Refining a nanobody against a coral death domain protein

The binder covers a largely helical surface of a death domain-containing protein from Stylophora pistillata, where acidic side chains surround a histidine and loops line the edges. All structures and binding effects here are model predictions, and experiments might show something different.

Target sequence: MKDSLAYRGDDQEHANFYANQQPVTSGSGKPQFKQGTPSDDELEHLASNLGDAWKTLGRRLRIKDPKLEEIRQSNEVLSEKGYQMLRHWKGVKGSDATYQILGQALQHVLVNLRELAEEFCYEQQ

Starting nanobody: QVQLVESGGGLVQAGGTLKLSCAASGSISGINFVAWYRQAPGKQRELVASILNNRLIAYADSVKGRFTISKDNAENTLYLRMNSLKPEDTAVYYCKAAYYGRSGDIEYWGQGTQVTVSS

Predicted starting complex, target first:
Amino acid sequence: MKDSLAYRGDDQEHANFYANQQPVTSGSGKPQFKQGTPSDDELEHLASNLGDAWKTLGRRLRIKDPKLEEIRQSNEVLSEKGYQMLRHWKGVKGSDATYQILGQALQHVLVNLRELAEEFCYEQQ
Amino acid sequence: QVQLVESGGGLVQAGGTLKLSCAASGSISGINFVAWYRQAPGKQRELVASILNNRLIAYADSVKGRFTISKDNAENTLYLRMNSLKPEDTAVYYCKAAYYGRSGDIEYWGQGTQVTVSS
């Protein structure tokens, strides 16, 4: 019924969350996130689809700007920048580098890669 | 159990074409990720092309526009058509089938097929 976590203002700079709540569960097939952490092979696949959004995604994954710039400068190929960013995230977060966190970051308004989130991070229906 | 058998490798001159096949046997009902990888001498294995959920395709930047991944679901066979081959494409090519999901990861690998591109 109530979604008290949505009212803590954790992301106030992007949206007003006060009106959002989870309705009663009606048996709809709300997608479930995959459990655990993405494999390196999955992250490599994802990186080849990120394009220029790799840095913006990195920020949503809480990677600091100096590290993102290091990755940009150290890698010439665009998909490799994305892959090294994702590998860094996974290395730092360990078991907390979950499909849920990745999927939420991909869906963030500043990243806006909902189709990738749906493909990579949710159980398929 | 899934078993993967690659074929179609060989020796080809630069600029040539090859089509690799990977036949899958056994139960594939849970598989949601199929891919081609390659490993050149002295290098780490790298992704060449992959299909997630039978619809989302990825290619390594070095092969975009030259290679095409495809899958025949009726034959349970994964293909890699390789056009405009370069000496840098010389490697052992491996087929992979995997499930990535809430039950954990399951991965199957083929034994590989050699592709050699002469200049």

Numbering runs sequentially along each chain, without an antibody scheme, and CDR1, CDR2 and CDR3 are the nanobody's binding loops. Every replacement is in the binder. Each variant is built on and compared with the best design so far, initially the starting nanobody.

Would p.Leu52Asp + p.Asp105Glu help or hurt the interaction? Leu52 in CDR2 rests against the target's Phe120, and Asp105 in CDR3 lies near its similarly charged Glu42.

Prediction: Hurt, badly. No reliable bound arrangement emerges, and the pair is dropped. Putting a carboxylate against an aromatic ring is a plausible cause, but the two replacements cannot be judged separately.

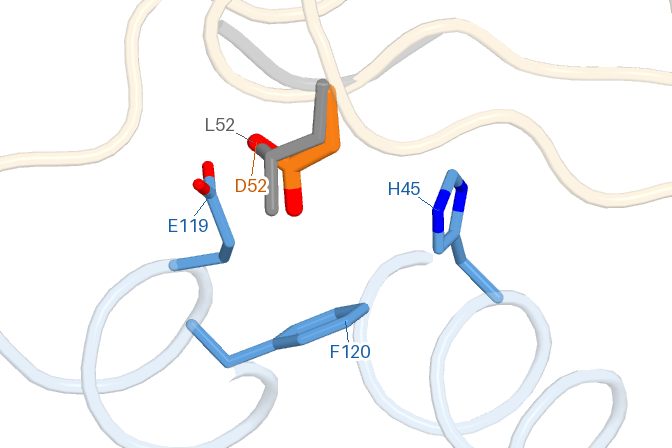
p.Leu52Asp on the earlier pose, with the old side chain gray, the new one orange, and target His45, Glu119 and Phe120 blue. Each close-up shows one of several predicted models, with close polar atoms joined by dashes; the discussion ignores those that don't recur across predictions.

What's the verdict on p.Gly101Ser? This CDR3 glycine only grazes the target's Lys34, Gln35 and Glu123.

Prediction: Very unfavourable, with much weaker binding. The binder cannot be placed with confidence, so glycine stays. The loop may need a backbone shape or a close approach that a side chain obstructs.

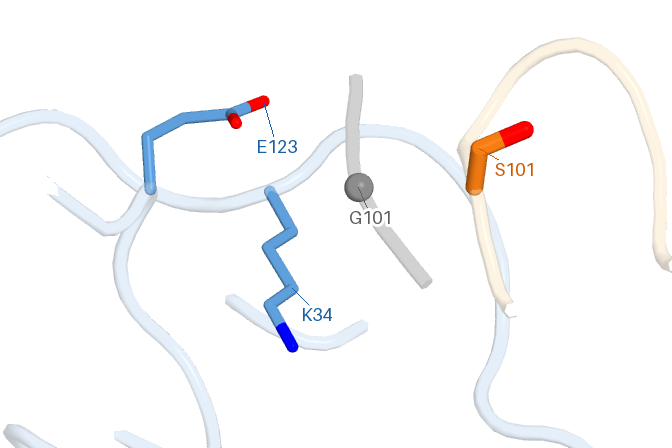
p.Gly101Ser beside target Lys34 and Glu123.

Is binding preserved, improved or reduced following p.Asn54Gly + p.Gly104Asp? Neither Asn54 in CDR2 nor Gly104 in CDR3 touches the target consistently.

Prediction: Improved, and both are carried forward. The new residues make no lasting contact either, but binder Gly101 gains a backbone-to-backbone hydrogen bond with target Gln35, while binder Arg102 lets go of target Glu123. Altered loop shape may be responsible, though neither replacement can take the credit alone.

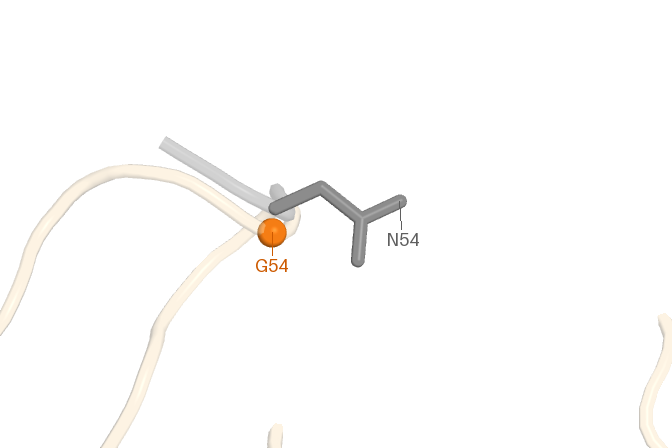
p.Asn54Gly, with no target residue near enough to draw.

Does p.Tyr100Leu strengthen binding? Tyr100 in CDR3 lies against the target's Ser39 and Glu42.

Prediction: No, binding gets weaker, and tyrosine is kept. Leucine retains only Glu42, and the binder shifts, separating its Phe33 from target His45 and its Tyr37 from target Asp41. Leucine probably lacks the reach and flat face needed to cover this patch.

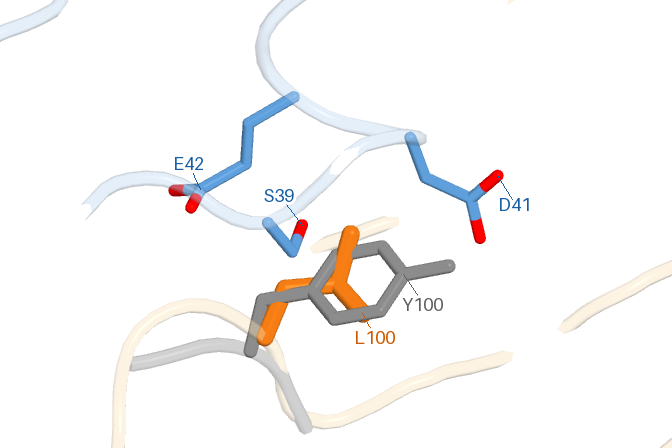
p.Tyr100Leu in the new pose, with target Ser39, Asp41 and Glu42.

In what direction, if any, would p.Ser50Gly move binding? Ser50 in CDR2 hydrogen-bonds to the target's His45.

Prediction: Sharply downward. The variant has no convincing docked position and is set aside. Glycine removes the hydroxyl and loosens the backbone, either of which could undermine the hold on the histidine.

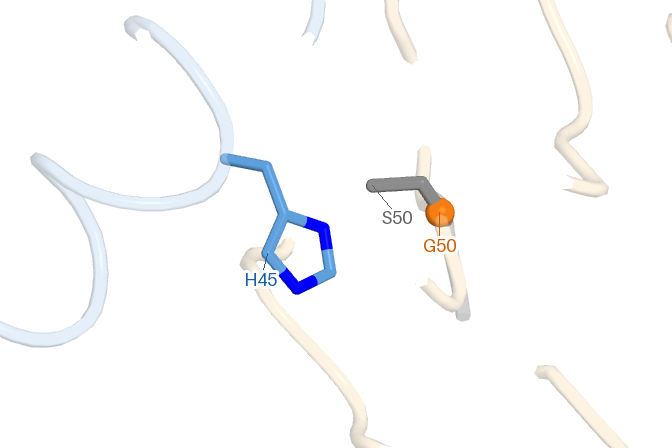
p.Ser50Gly on the earlier pose, beside target His45.

Would p.Gly101Asn help or hurt? The backbone of Gly101 now bonds to that of the target's Gln35.

Prediction: Hurt, severely, so it is discarded. Asparagine makes no steady contact, the binder moves, and its Asn53 loses a hydrogen bond to target Glu119. Together with the serine result, this suggests that the position has little tolerance for a side chain.

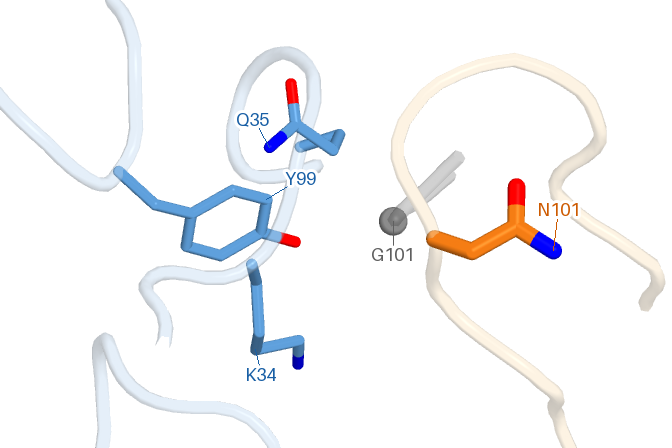
p.Gly101Asn with target Lys34, Gln35 and Tyr99.

What's the verdict on p.Phe33Asn? Phe33 in CDR1 leans on the target's His45.

Prediction: Strongly unfavourable. No dependable complex forms, and phenylalanine remains. A small polar amide probably cannot supply the broad packing surface of the ring.

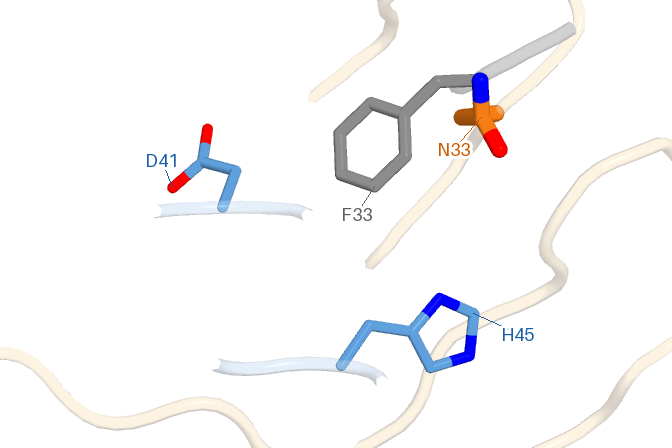
p.Phe33Asn near target Asp41 and His45.

Is binding preserved, improved or reduced following p.Phe33Tyr? This adds a hydroxyl to the same ring that meets target His45.

Prediction: Reduced, and the variant is left behind. Tyrosine lies against target Asp41 instead. The binder repositions, bringing its Ala24, Ile28 and Val34 onto target Phe17 and breaking the bond from its Asn53 to target Glu119. An aromatic ring alone seems insufficient, perhaps because the hydroxyl fits poorly in the original arrangement.

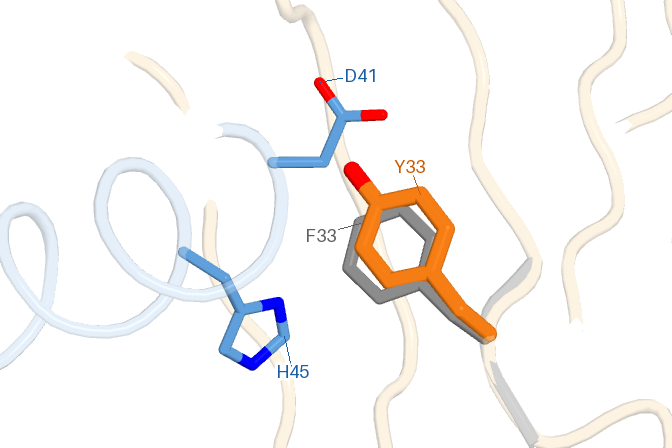
p.Phe33Tyr in the new pose, with target Asp41 and His45.

Does p.Leu56Asn strengthen binding? Leu56 in CDR2 touches the target's His45 and Leu116, and its backbone hydrogen-bonds to His45.

Prediction: Yes, and this becomes the best design so far. Asparagine keeps the backbone bond, adds hydrogen bonds to target His45 and Asn49, and contacts Glu119. As the binder adjusts, its Phe33 and Tyr100 meet target Asp41. A compact amide that both donates and accepts hydrogen bonds appears to suit these polar neighbours better than leucine.

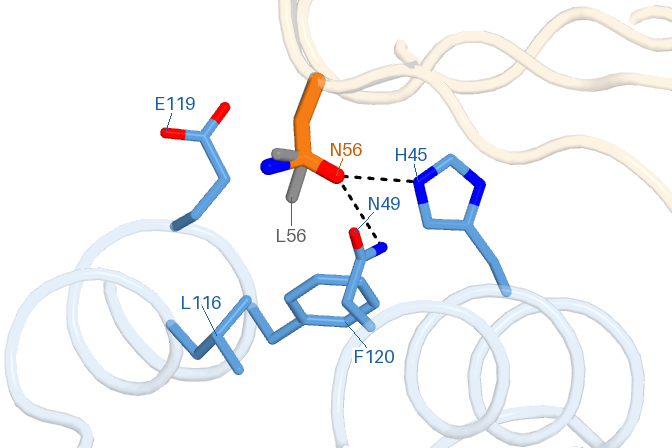
p.Leu56Asn in the new pose, among target His45, Asn49, Leu116, Glu119 and Phe120.

In what direction, if any, would p.Tyr100Lys move binding? Tyr100 now covers the target's Ser39, Asp41 and Glu42 and hydrogen-bonds to Asp41.

Prediction: Steeply downward. No trustworthy placement is found, and tyrosine stays. A positive charge looks attractive beside acidic residues, but a flexible lysine apparently cannot substitute for the ring's packing.

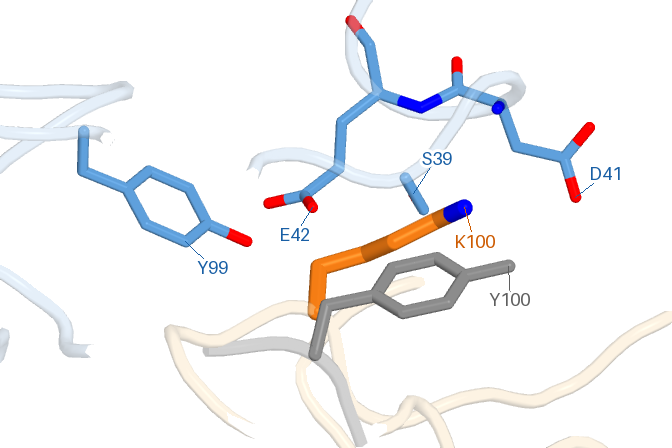
p.Tyr100Lys on the earlier pose, with target Ser39, Asp41, Glu42 and Tyr99.

Would p.Leu52Ile help or hurt? Leu52 currently sits against the target's His45, Glu119 and Phe120.

Prediction: Help, and isoleucine is adopted. It keeps His45 and Phe120 but leaves Glu119, while binder Phe33 comes off His45 as the pose changes. The contacts do not explain the gain, although the earlier branching of isoleucine may give a snugger nonpolar fit.

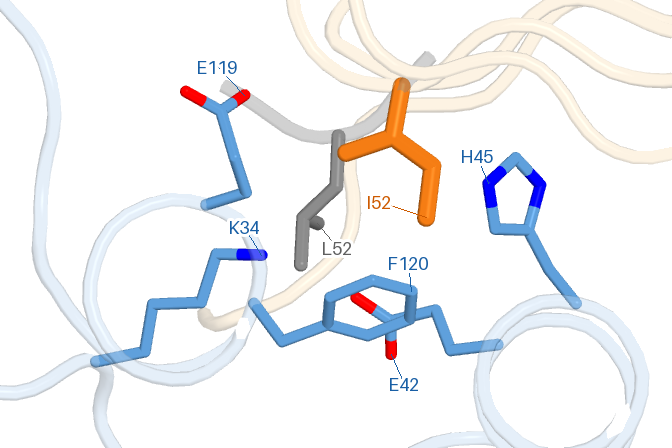
p.Leu52Ile with target Lys34, Glu42, His45, Glu119 and Phe120.

What's the verdict on p.Tyr99Ala? The binder's Tyr99, in CDR3, has no regular contact with the target.

Prediction: Neutral, with binding about unchanged, so it is not taken up. The pose shifts, but alanine also stays clear of the target. This ring seems to contribute little to the interface.

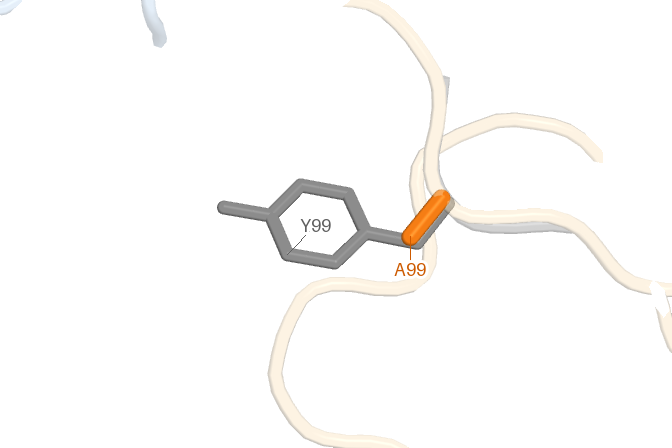
Binder p.Tyr99Ala, with no target residue within drawing range.

Is binding preserved, improved or reduced following p.Tyr100Asn? Tyr100 still spans target Ser39, Asp41 and Glu42, with its hydrogen bond to Asp41.

Prediction: Greatly reduced, and the variant is rejected. The binder moves, and asparagine reaches only Glu42. Since nonpolar, charged and now small polar substitutes all fall short, tyrosine's combination of ring and hydroxyl probably matters.

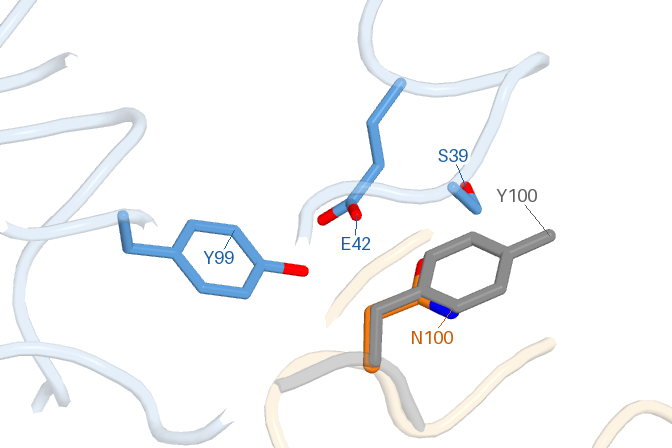
p.Tyr100Asn in the new pose, with target Ser39, Glu42 and Tyr99.

Does p.Val34Met strengthen binding? Val34 in CDR1 makes no sustained contact with the target.

Prediction: Yes, it strengthens binding and is carried forward. Methionine makes no steady contact either, but the binder resettles and the backbone of its Ile57 gains a hydrogen bond to target Asn49. The effect is probably indirect, perhaps through packing within the nanobody.

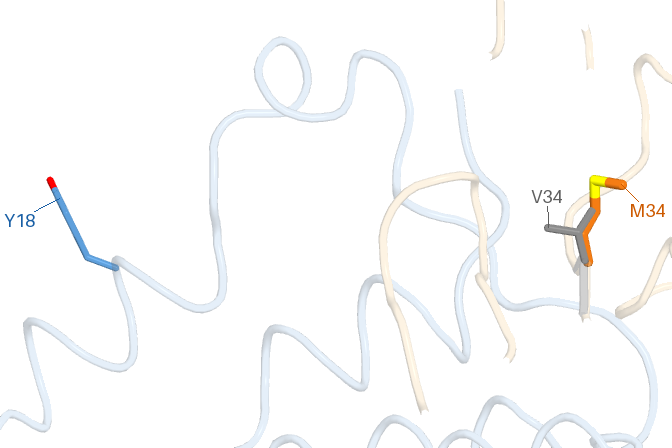
p.Val34Met with target Tyr18.

In what direction, if any, would p.Glu107Pro move binding? Glu107 in CDR3 sits near the target's Asp41, another negative charge.

Prediction: No direction; it stays about put, and glutamate is retained. Proline removes the like-charge pairing and forms no lasting contact. The repulsion may be mild, or proline's backbone restraint may offset the relief.

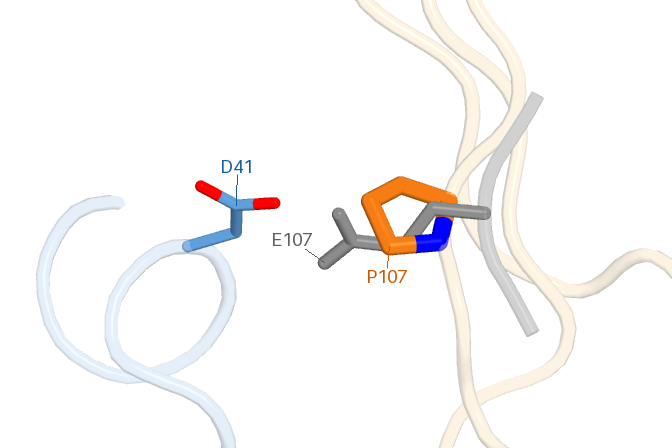
p.Glu107Pro near target Asp41.

Would p.Ala58Gly help or hurt? Ala58 in CDR2 nestles against the target's His45.

Prediction: Neither, really, so alanine stays. Glycine merely brushes target His45, Ser48 and Asn49. Binder Tyr59 loses its backbone bond to target Ser48, and binder Tyr37 gains packing on target Asp41 as Tyr100 loses it. These changes may roughly cancel.

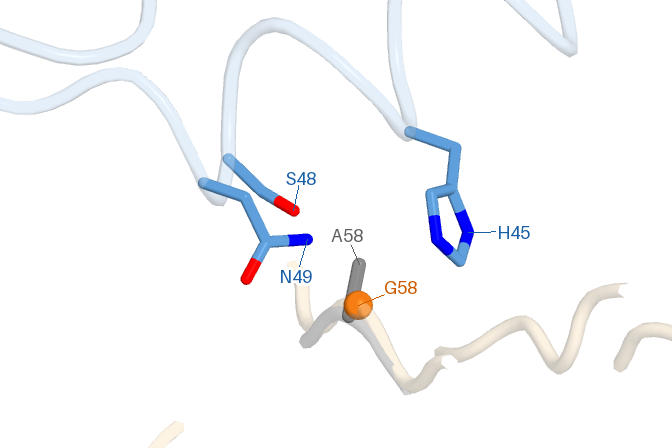
p.Ala58Gly with target His45, Ser48 and Asn49.

What's the verdict on p.Asn56Tyr? Asn56 hydrogen-bonds to the target's His45 and Asn49 and touches Glu119.

Prediction: Very unfavourable, with far weaker binding, so asparagine is kept. Tyrosine holds only the Glu119 contact. Binder Asn53 and Arg55 lose their hydrogen bond and salt bridge to target Glu119, and Arg55 also releases target Gln124. The bulky ring probably disrupts the surrounding polar network.

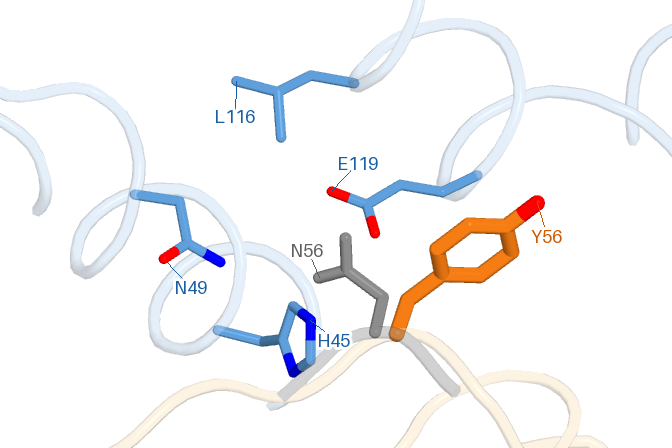
p.Asn56Tyr with target His45, Asn49, Leu116 and Glu119.

Is binding preserved, improved or reduced following p.Ser103Glu? Ser103 in CDR3 makes only glancing contact with the target's Gln35.

Prediction: Preserved, and the best design so far stands. Glutamate is just as marginal beside Gln35, which suggests an exposed position with room for a charge.

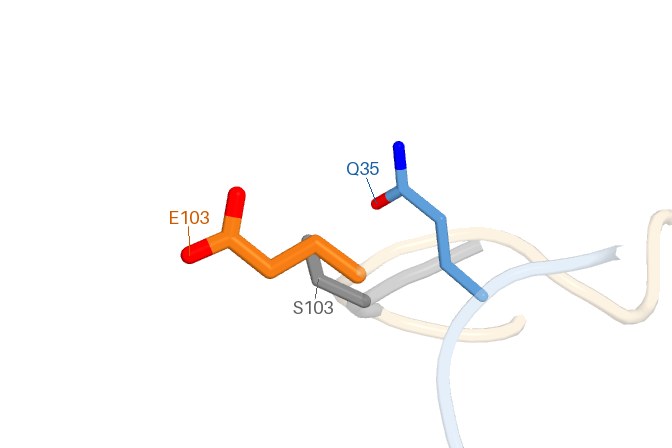
p.Ser103Glu beside target Gln35.

The best design overall carries p.Val34Met + p.Leu52Ile + p.Asn54Gly + p.Leu56Asn + p.Gly104Asp. It is predicted to bind far better than the starting nanobody, with a confidently modelled interface.

Final nanobody: QVQLVESGGGLVQAGGTLKLSCAASGSISGINFMAWYRQAPGKQRELVASIINGRNIAYADSVKGRFTISKDNAENTLYLRMNSLKPEDTAVYYCKAAYYGRSDDIEYWGQGTQVTVSS

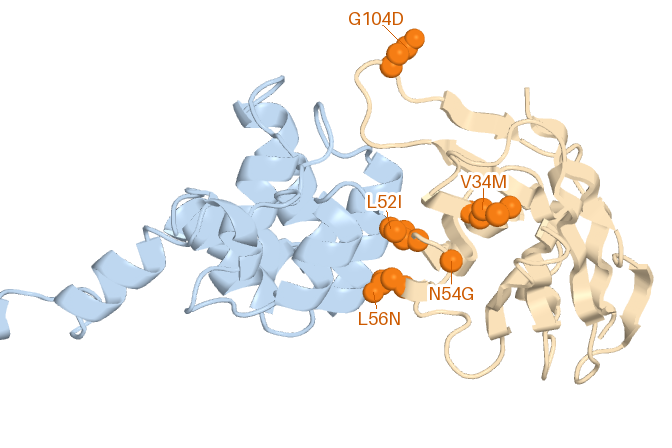
The final complex, with the target pale blue, the binder pale orange and side chains that differ from the start as orange spheres.

For this target, the predictions favour a binder that surrounds His45 with compact side chains: serine at binder position 50 and asparagine at 56 for hydrogen bonds, and nonpolar isoleucine at 52, which also meets target Phe120. Binder Asn53 and Arg55 hold target Glu119 and Gln124, while the backbones of binder Ile57 and Tyr59 bond to target Asn49 and Ser48.

Over the target's acidic Asp41 and Glu42, the predictions favour phenylalanine at binder position 33 and tyrosine at 100, accompanied by a hydrogen bond from binder Tyr37 and a salt bridge from binder Lys96. Glycine at 101 lets the CDR3 backbone meet target Gln35. Methionine at 34 and the paired Gly54 and Asp104 appear to help indirectly, while binder positions 58, 99, 103 and 107 tolerate the replacements tried.

The predictions argue against adding a side chain at 101, removing the serine at 50, placing a bulky ring at 56, or exchanging the rings at 33 and 100, even for a charge that looks complementary. Aspartate at 52 is also suspect, though it appears only alongside another replacement.